# Designing a minibinder for a Flavobacterium DUF4468 domain-containing protein

Target sequence: MRIVLFCFFFFSLFTFSQEKKVVDLLNKQLMKEIKKFSDEDSLKIIQPFHVDESKKLVLEVEKYNSYSEQWEVIKAEVPLDKISGFIRDINVIFETEYNDVSETITTYNEKRELLTTNTRNTNMFFTQISKENNIKSFRNAVLKAFKRAGFSINSEFWAN

Starting binder: NKEEELRKKLLAFIIRKAEKNGVEITDEVLELFKEKVEEAVEKYKTIRDMKVFLSQFVKDKYGR

Here is the predicted structure of the unmutated complex.
């Protein structure tokens, strides 16, 4: 009985450690891209990648949309255990089988007055990583950390 | 031309999504997808929203 409780405790710590590694890899790559592509200075991280109490991966960013002349705040959330794919098609994207990604987009005018807030459910979690080429080592590290955390994940498409 | 490049990428995207659902890409299907890509770029201002629209169209049309 006591040995089983200790093994469960240590397994939980290992799983948490691997989840933290996924988060660290994602944040490091996003920050690197923001820094390297300074012409995207409008992108601001409000909440960096993190895993919440419900085991959802969360990211919240702010961007200026010059076409609409509006600020957008985009919050994306996806349960870790619903992630089935990690692909690149222009954007680096976590895919789900069903519409398990909750995406809330809030817009503000140039005076920072609230205009709209809309939530949708989709099957694509956009990581905001889209500009750096030849990041196969990043892709492979994320896949490895996800698998070590006990999740089933593939990467069936990766355009450079 | 950046706009033509975007359309090519979105067309490839919708084709890939459809093929994952077992759809055979005939000339009629291809023409339909070109029309949906045009609708997406007219209706939305971000690639994110265009892809969400196209992905949902494939799910609605072909059942997943």
């Amino acid at each position: 009985m006591r040995i089983v409780l200790f093994c469960f405790f240590f397994f939980s710590l290992f799983t948490f450690s691997q989840e933290k590694k996924v988060v660290d890899l994602l944040n490091k790559q996003l920050m690197k891209e923001i820094k390297k592509f300074s012409d995207e200075d409008s992108l601001k991280i409000i909440q960096p990648f993190h895993v919440d109490e419900s085991k959802k991966l969360v990211l919240e960013v702010e961007k200026y949309n010059s076409y609409s002349e509006q600020w957008e705040v985009i919050k994306a959330e996806v349960p870790l255990d619903k992630i089935s794919g990690f692909i690149r098609d222009i954007n680096v994207i976590f895919e789900t089988e069903y519409n398990d990604v909750s995406e809330t987009i809030t817009t503000y005018n140039e005076k920072r007055e609230l205009l709209t807030t809309n939530t949708r459910n989709t099957n694509m979690f956009f990581t905001q990583i889209s500009k750096e080429n030849n990041i196969k080592s990043f892709r492979n590290a994320v896949l490895k950390a996800f698998k070590r955390a006990g999740f089933s994940i593939n990467s069936e498409f990766w355009a450079n | 031309n950046k706009e033509e490049e975007l359309r090519k990428k979105l067309l490839a995207f919708i084709i890939r999504k459809a093929e994952k659902n077992g759809v055979e890409i005939t000339d009629e299907v291809l023409e339909l997808f070109k029309e949906k890509v045009e609708e997406a770029v007219e209706k939305y201002k971000t690639i994110r929203d265009m892809k969400v629209f196209l992905s949902q169209f494939v799910k609605d049309k072909y059942g997943r």

All structures here, and whether each mutation helps or hurts binding, are computational predictions that no measurement has confirmed.

## Round 1: Lys45Ser

What does a short, polar side chain do at binder position 45? Lys45 sits in a loop and rests against target Tyr67.

The mutation is computed to be favorable and joins the baseline, the best design so far. Serine keeps the Tyr67 contact and adds a hydrogen bond to target Asn65, which probably helps anchor the loop.

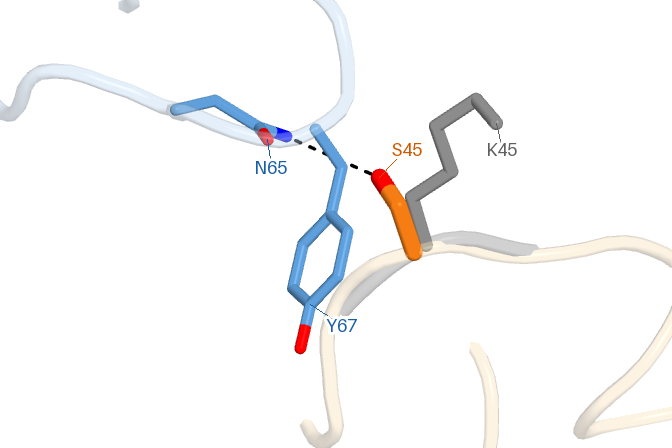
Lys45Ser beside target Asn65 and Tyr67, with the old side chain gray, the new one orange and target residues blue. The close-ups each come from a single predicted structure, whose polar contacts are dashed; the text follows the consensus of the predictions, so the two can differ.

## Round 2: Val52Ser

How does serine fare in the binder's helix 3? Val52 packs against target Arg120 and Thr122.

This change is computed to be strongly unfavorable. Serine only grazes those residues and target Met124 and Phe126, suggesting that the spot needs valine's nonpolar bulk.

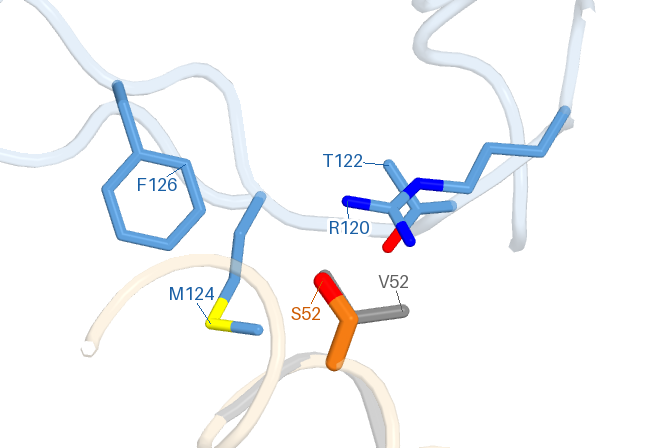
Val52Ser with target Arg120, Thr122, Met124 and Phe126.

## Round 3: Ile15Thr

What happens when binder Ile15 becomes the more polar threonine? This helix 1 residue makes no lasting contact with the target.

The computed effect is neutral, and the baseline keeps isoleucine. Threonine also stays clear of the target, which likely explains the indifference.

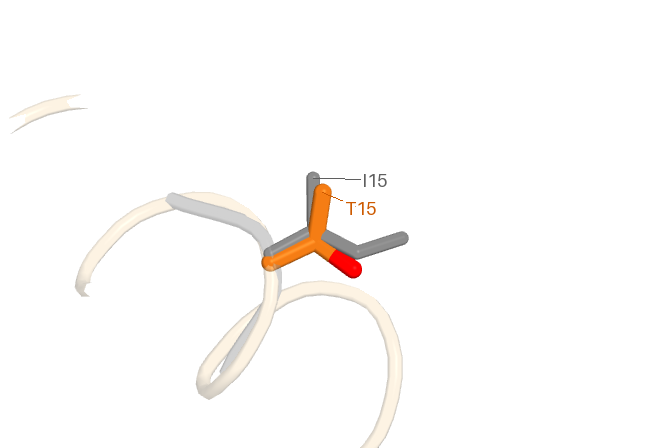
Ile15Thr, with no target residue near enough to draw.

## Round 4: Lys9Met

What follows from removing the charge at binder position 9? Lys9, in helix 1, lies against target Ile90.

The swap is computed to be highly unfavorable. Methionine touches target Asp89 as well as Ile90, but binder Phe13 loses contact with Asp89, and binder Ile47 with Ile90. It may unsettle its neighbors' packing on this target loop.

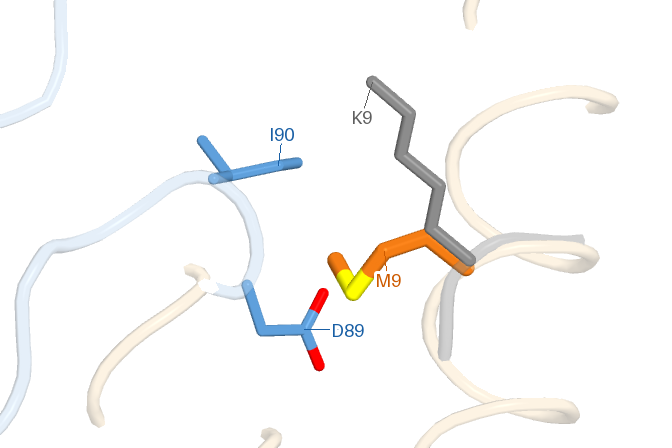
Lys9Met with target Asp89 and Ile90.

## Round 5: Lys20Met

How does the same substitution play out farther along helix 1? In the baseline, binder Lys20 forms a salt bridge with target Glu95.

Methionine is computed to be unfavorable by a wide margin. It scarcely reaches Glu95, and binder Lys59 loses its hydrogen bond to target Asn99. An uncharged side chain cannot pair with glutamate, the likely source of the cost.

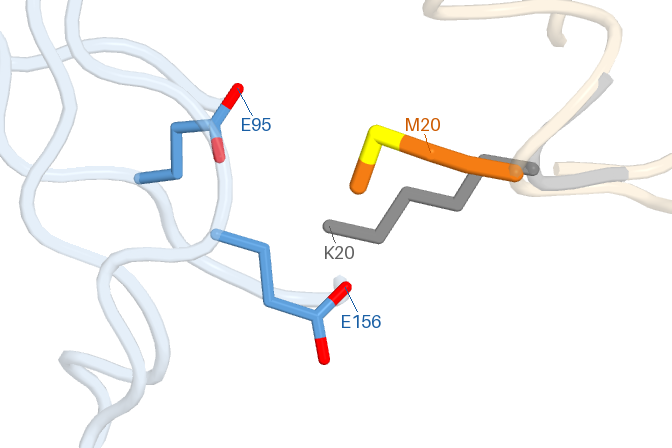
Lys20Met with target Glu95 and Glu156.

## Round 6: Arg16Phe

What does an aromatic ring do at binder position 16? Arg16, in helix 1, makes a salt bridge with target Asp89 and leans on target Phe157.

The result is computed to be strongly unfavorable. The ring packs against target Ile87, Glu95, Glu156 and Phe157, but the salt bridge is gone. Broader packing apparently cannot replace a charge pair in these acidic surroundings.

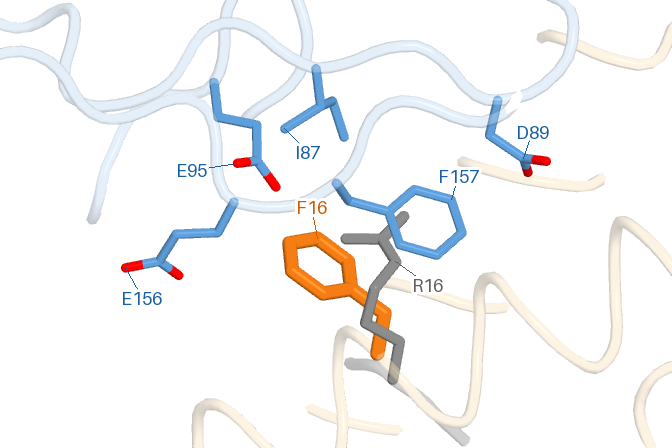
Arg16Phe with target Ile87, Asp89, Glu95, Glu156 and Phe157.

## Round 7: Arg48Phe

How does phenylalanine compare with arginine in helix 3? Binder Arg48 forms a salt bridge with target Glu72 and packs against target Phe126, while lying near the like charge of target Arg120.

This mutation is computed to be very unfavorable. The binder cannot be placed reliably on the target, so its new contacts are unknown. Losing the Glu72 pairing plausibly outweighs any relief from repulsion.

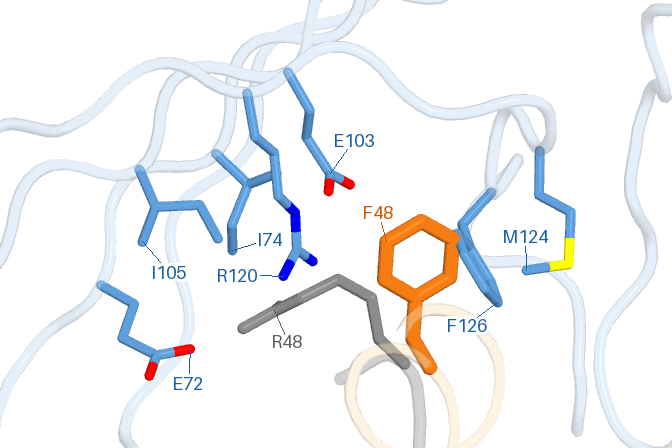
Arg48Phe laid onto the earlier design's pose, with target residues including Glu72, Arg120 and Phe126.

## Round 8: Asp49Phe

What about a ring at the next position in helix 3? Binder Asp49 forms a salt bridge with target Arg120.

The change is computed to be heavily unfavorable, and the model finds no trustworthy binding arrangement. Aspartate may both hold Arg120 and offset its charge near binder Arg48, and phenylalanine can do neither.

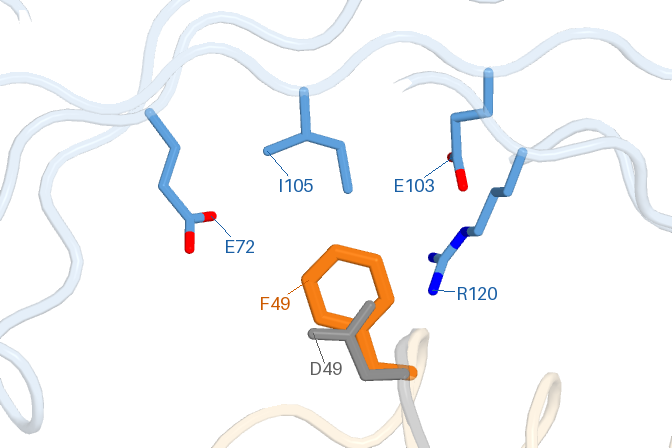
Asp49Phe laid onto the earlier design's pose, with target Glu72, Glu103, Ile105 and Arg120.

## Round 9: Lys17Glu

What does reversing a charge in helix 1 do? Binder Lys17, like Lys20, makes a salt bridge with target Glu95.

The reversal is computed to be roughly neutral, so lysine stays. Glutamate sits near the like charge of Glu95 but hydrogen-bonds to target Asn123. That bond may compensate, while Lys20 still supplies a partner for Glu95.

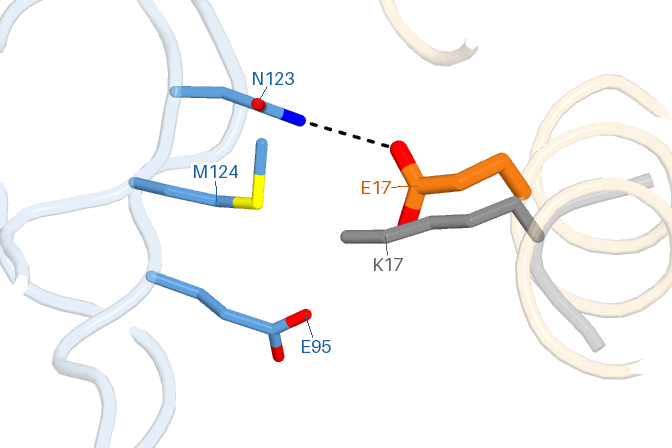
Lys17Glu with target Glu95, Asn123 and Met124.

## Round 10: Arg48Tyr

How does a ring bearing a hydroxyl fare at binder position 48? Arg48 pairs with target Glu72 and rests on target Phe126.

Tyrosine is computed to be strongly unfavorable, and the binder's placement is uncertain. A neutral hydroxyl seems a poor substitute for arginine's charge.

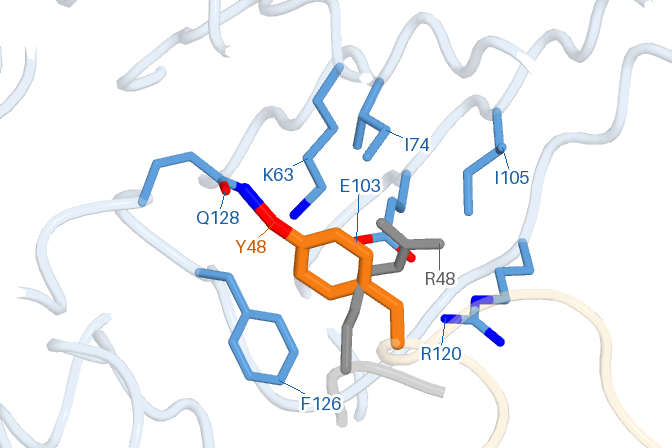
Arg48Tyr with target residues including Ile74, Arg120 and Phe126.

## Round 11: Arg48Thr

And a small side chain at the same position? Threonine replaces the long binder arginine that reaches target Glu72 and Phe126.

Here too the mutation is computed to be highly unfavorable, with no dependable model of the complex. Since large and small replacements fare alike, the missing positive charge is a likelier explanation than crowding.

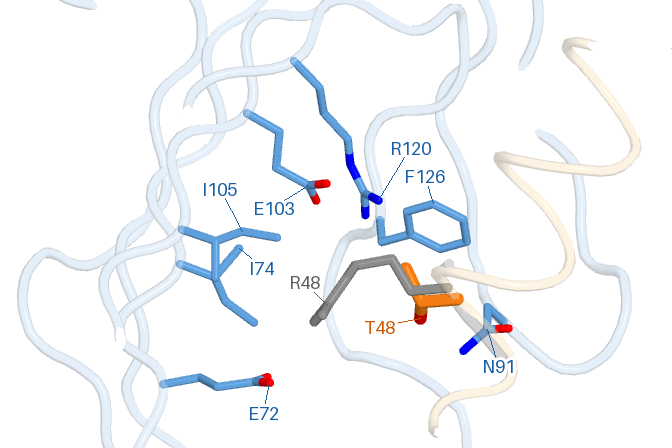
Arg48Thr with target residues including Glu72, Arg120 and Phe126.

## Round 12: Lys51Gly

What happens without a side chain at binder position 51? Lys51, in helix 3, forms a salt bridge with target Asp89 and a hydrogen bond to its backbone. It also packs against that residue and target Met124 and Phe126.

The removal is computed to be unfavorable. Glycine just brushes target Ile90 and Met124. The lost hydrogen bond and packing probably matter, and glycine's flexibility may also weaken the helix.

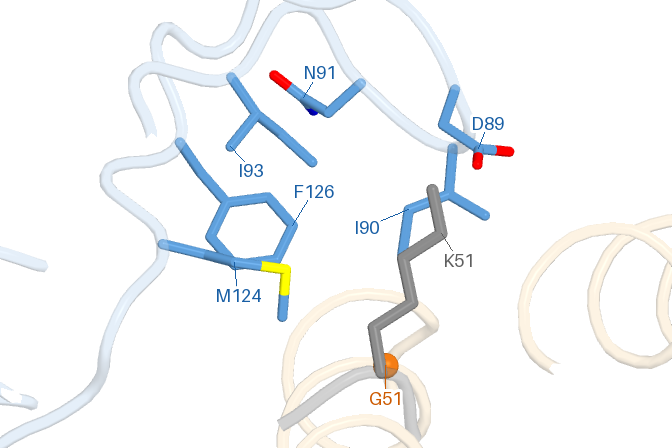
Lys51Gly with target residues including Asp89, Ile90, Met124 and Phe126.

## Round 13: Ser45Val

How does a nonpolar residue fare in the binder's loop? Ser45 hydrogen-bonds to target Asn65 and touches target Tyr67.

Valine is computed to be sharply unfavorable. It keeps the Tyr67 contact but cannot bond to Asn65, and its branched shape may suit the loop poorly. Lysine also touched only Tyr67, so the hydrogen bond looks like serine's advantage over both.

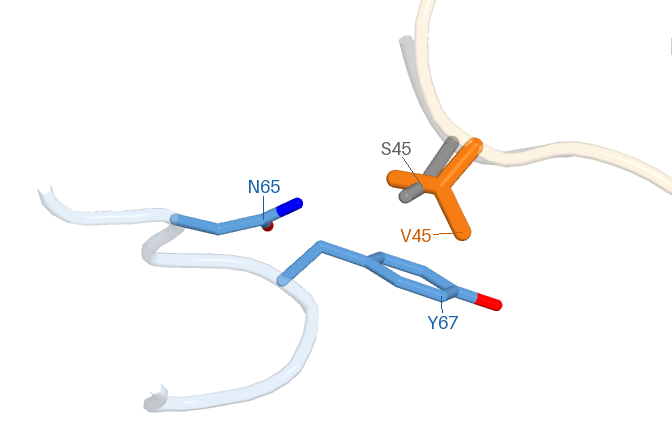
Ser45Val with target Asn65 and Tyr67.

## Round 14: Arg16Met

What does a flexible, uncharged side chain do at binder position 16? Arg16 pairs with target Asp89 and packs against target Phe157.

The computed effect is strongly unfavorable. Methionine retains the Phe157 contact but, like phenylalanine, gives up the salt bridge, which points to the charge as the important feature.

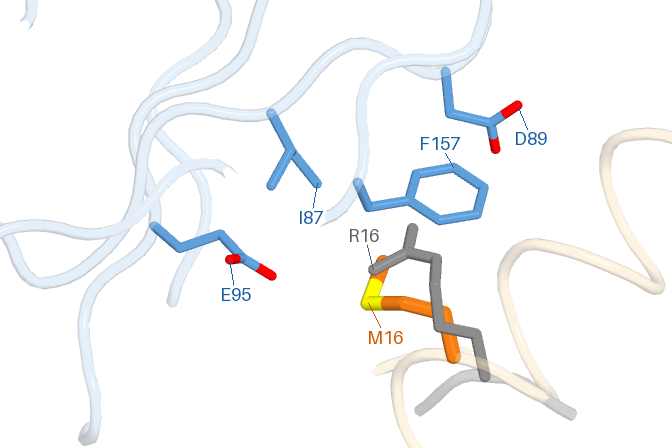
Arg16Met with target Ile87, Asp89, Glu95 and Phe157.

## Round 15: Phe13Leu

How does leucine compare with a ring in helix 1? Binder Phe13 packs against target Asp89 and Met124.

The mutation is computed to be very unfavorable. Leucine makes only glancing contact with Asp89 and none with Met124, so it is probably too short to span this spot.

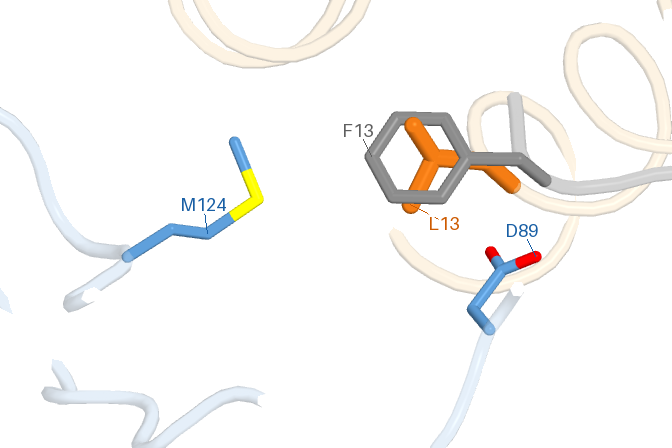
Phe13Leu with target Asp89 and Met124.

## Round 16: Lys51Gln

What does a neutral amide do at binder position 51? Lys51 engages target Asp89 through a salt bridge, a backbone hydrogen bond and packing, and also contacts target Met124 and Phe126.

Glutamine is computed to be favorable and enters the baseline. It loses the salt bridge and the Met124 contact but keeps the backbone bond and Phe126 packing, while adding a hydrogen bond to target Asn91 and contact with target Ile90. Binder Leu10 now reaches Ile90, and binder Val52 reaches Phe126. An amide can both donate and accept hydrogen bonds, which may allow a closer fit to this loop.

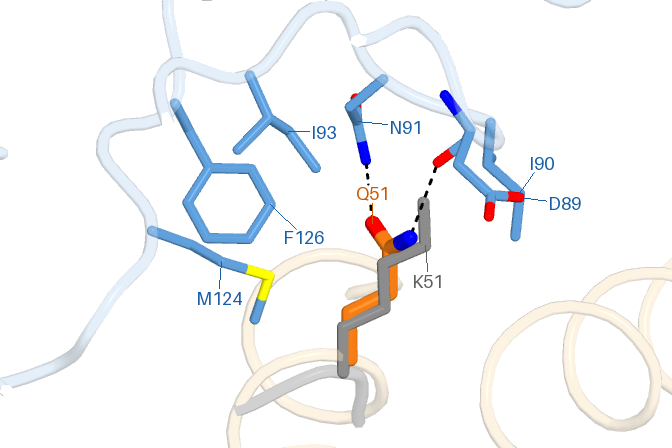
Lys51Gln with target residues including Asp89, Ile90, Asn91 and Phe126.

## Round 17: Lys9Arg

What comes of exchanging one positive residue for another? Binder Lys9 rests against target Ile90.

Arginine is computed to be unfavorable, though by less than methionine was. It still packs against Ile90, so the contacts do not explain the loss.

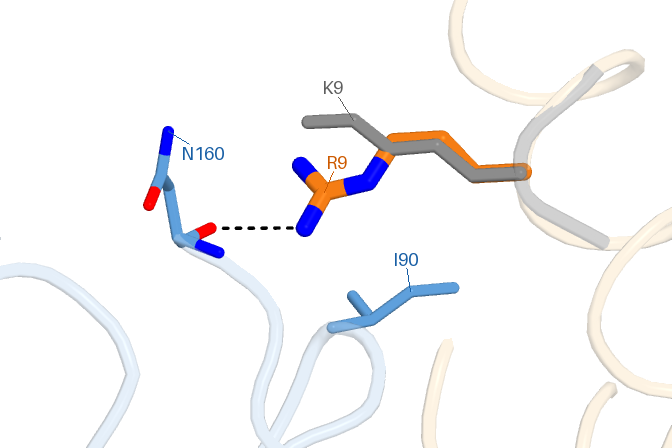
Lys9Arg with target Ile90 and Asn160.

## Round 18: Phe13Leu

How does this mutation fare with binder Gln51 in place? Binder Phe13 still lies against target Asp89 and Met124.

It is again computed to be strongly unfavorable. Leucine now packs against Asp89 but misses Met124, and binder Lys20 loses its salt bridge with target Glu95. The Met124 contact disappears in both backgrounds, suggesting that the ring's reach matters.

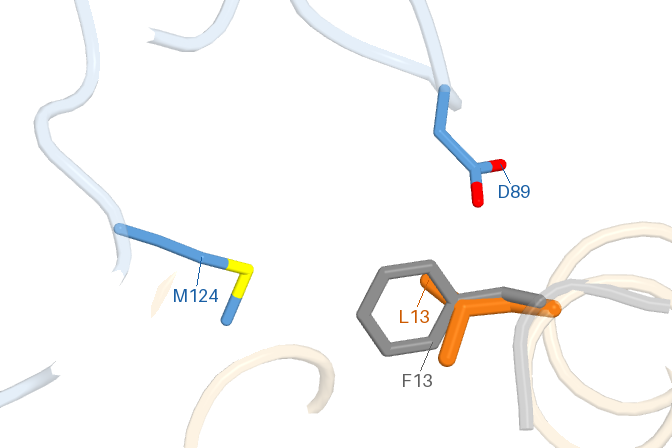
Phe13Leu with target Asp89 and Met124.

## The resulting design

The best design carries Lys45Ser+Lys51Gln. Together they are computed to be strongly favorable relative to the start, and the interface is predicted with confidence.

Final binder: NKEEELRKKLLAFIIRKAEKNGVEITDEVLELFKEKVEEAVEKYSTIRDMQVFLSQFVKDKYGR

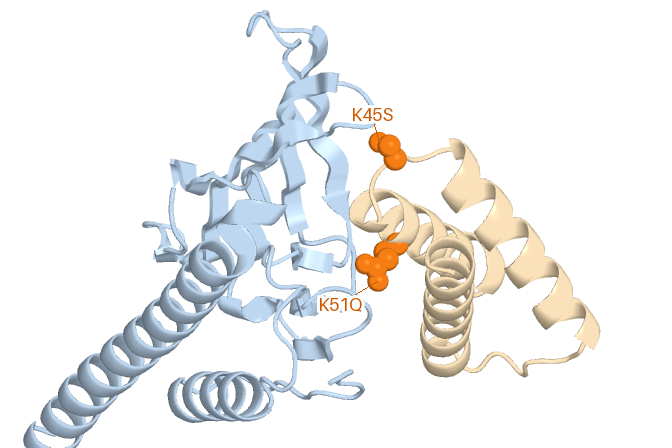
The final complex, with the target pale blue, the binder pale orange and the side chains that differ from the start shown as orange spheres.

## What this target wants from a binder

The predictions favor complementary charges: binder Arg16, Lys20 and Arg48 facing target Asp89, Glu95 and Glu72, and binder Asp49 facing target Arg120. Every uncharged replacement tried at these positions carries a large predicted cost.

For packing, they favor an aromatic ring at binder position 13 that reaches target Met124, and nonpolar valine at 52 against target Arg120, Thr122 and Phe126. Beside target Ile90, binder position 9 does better with lysine than with methionine or arginine.

The predicted gains come from neutral hydrogen-bonding side chains: binder Ser45 for target Asn65, and binder Gln51 for target Asn91 and the Asp89 backbone. Binder positions 15 and 17 tolerate the one change tried at each, and the salt bridges at 17 and 51 appear replaceable when a new hydrogen bond forms.

Overall, the predictions argue against trading charge pairs for hydrophobic bulk, shrinking the binder's side chains at 13 and 52, or leaving positions 45 and 51 without a side-chain hydrogen bond.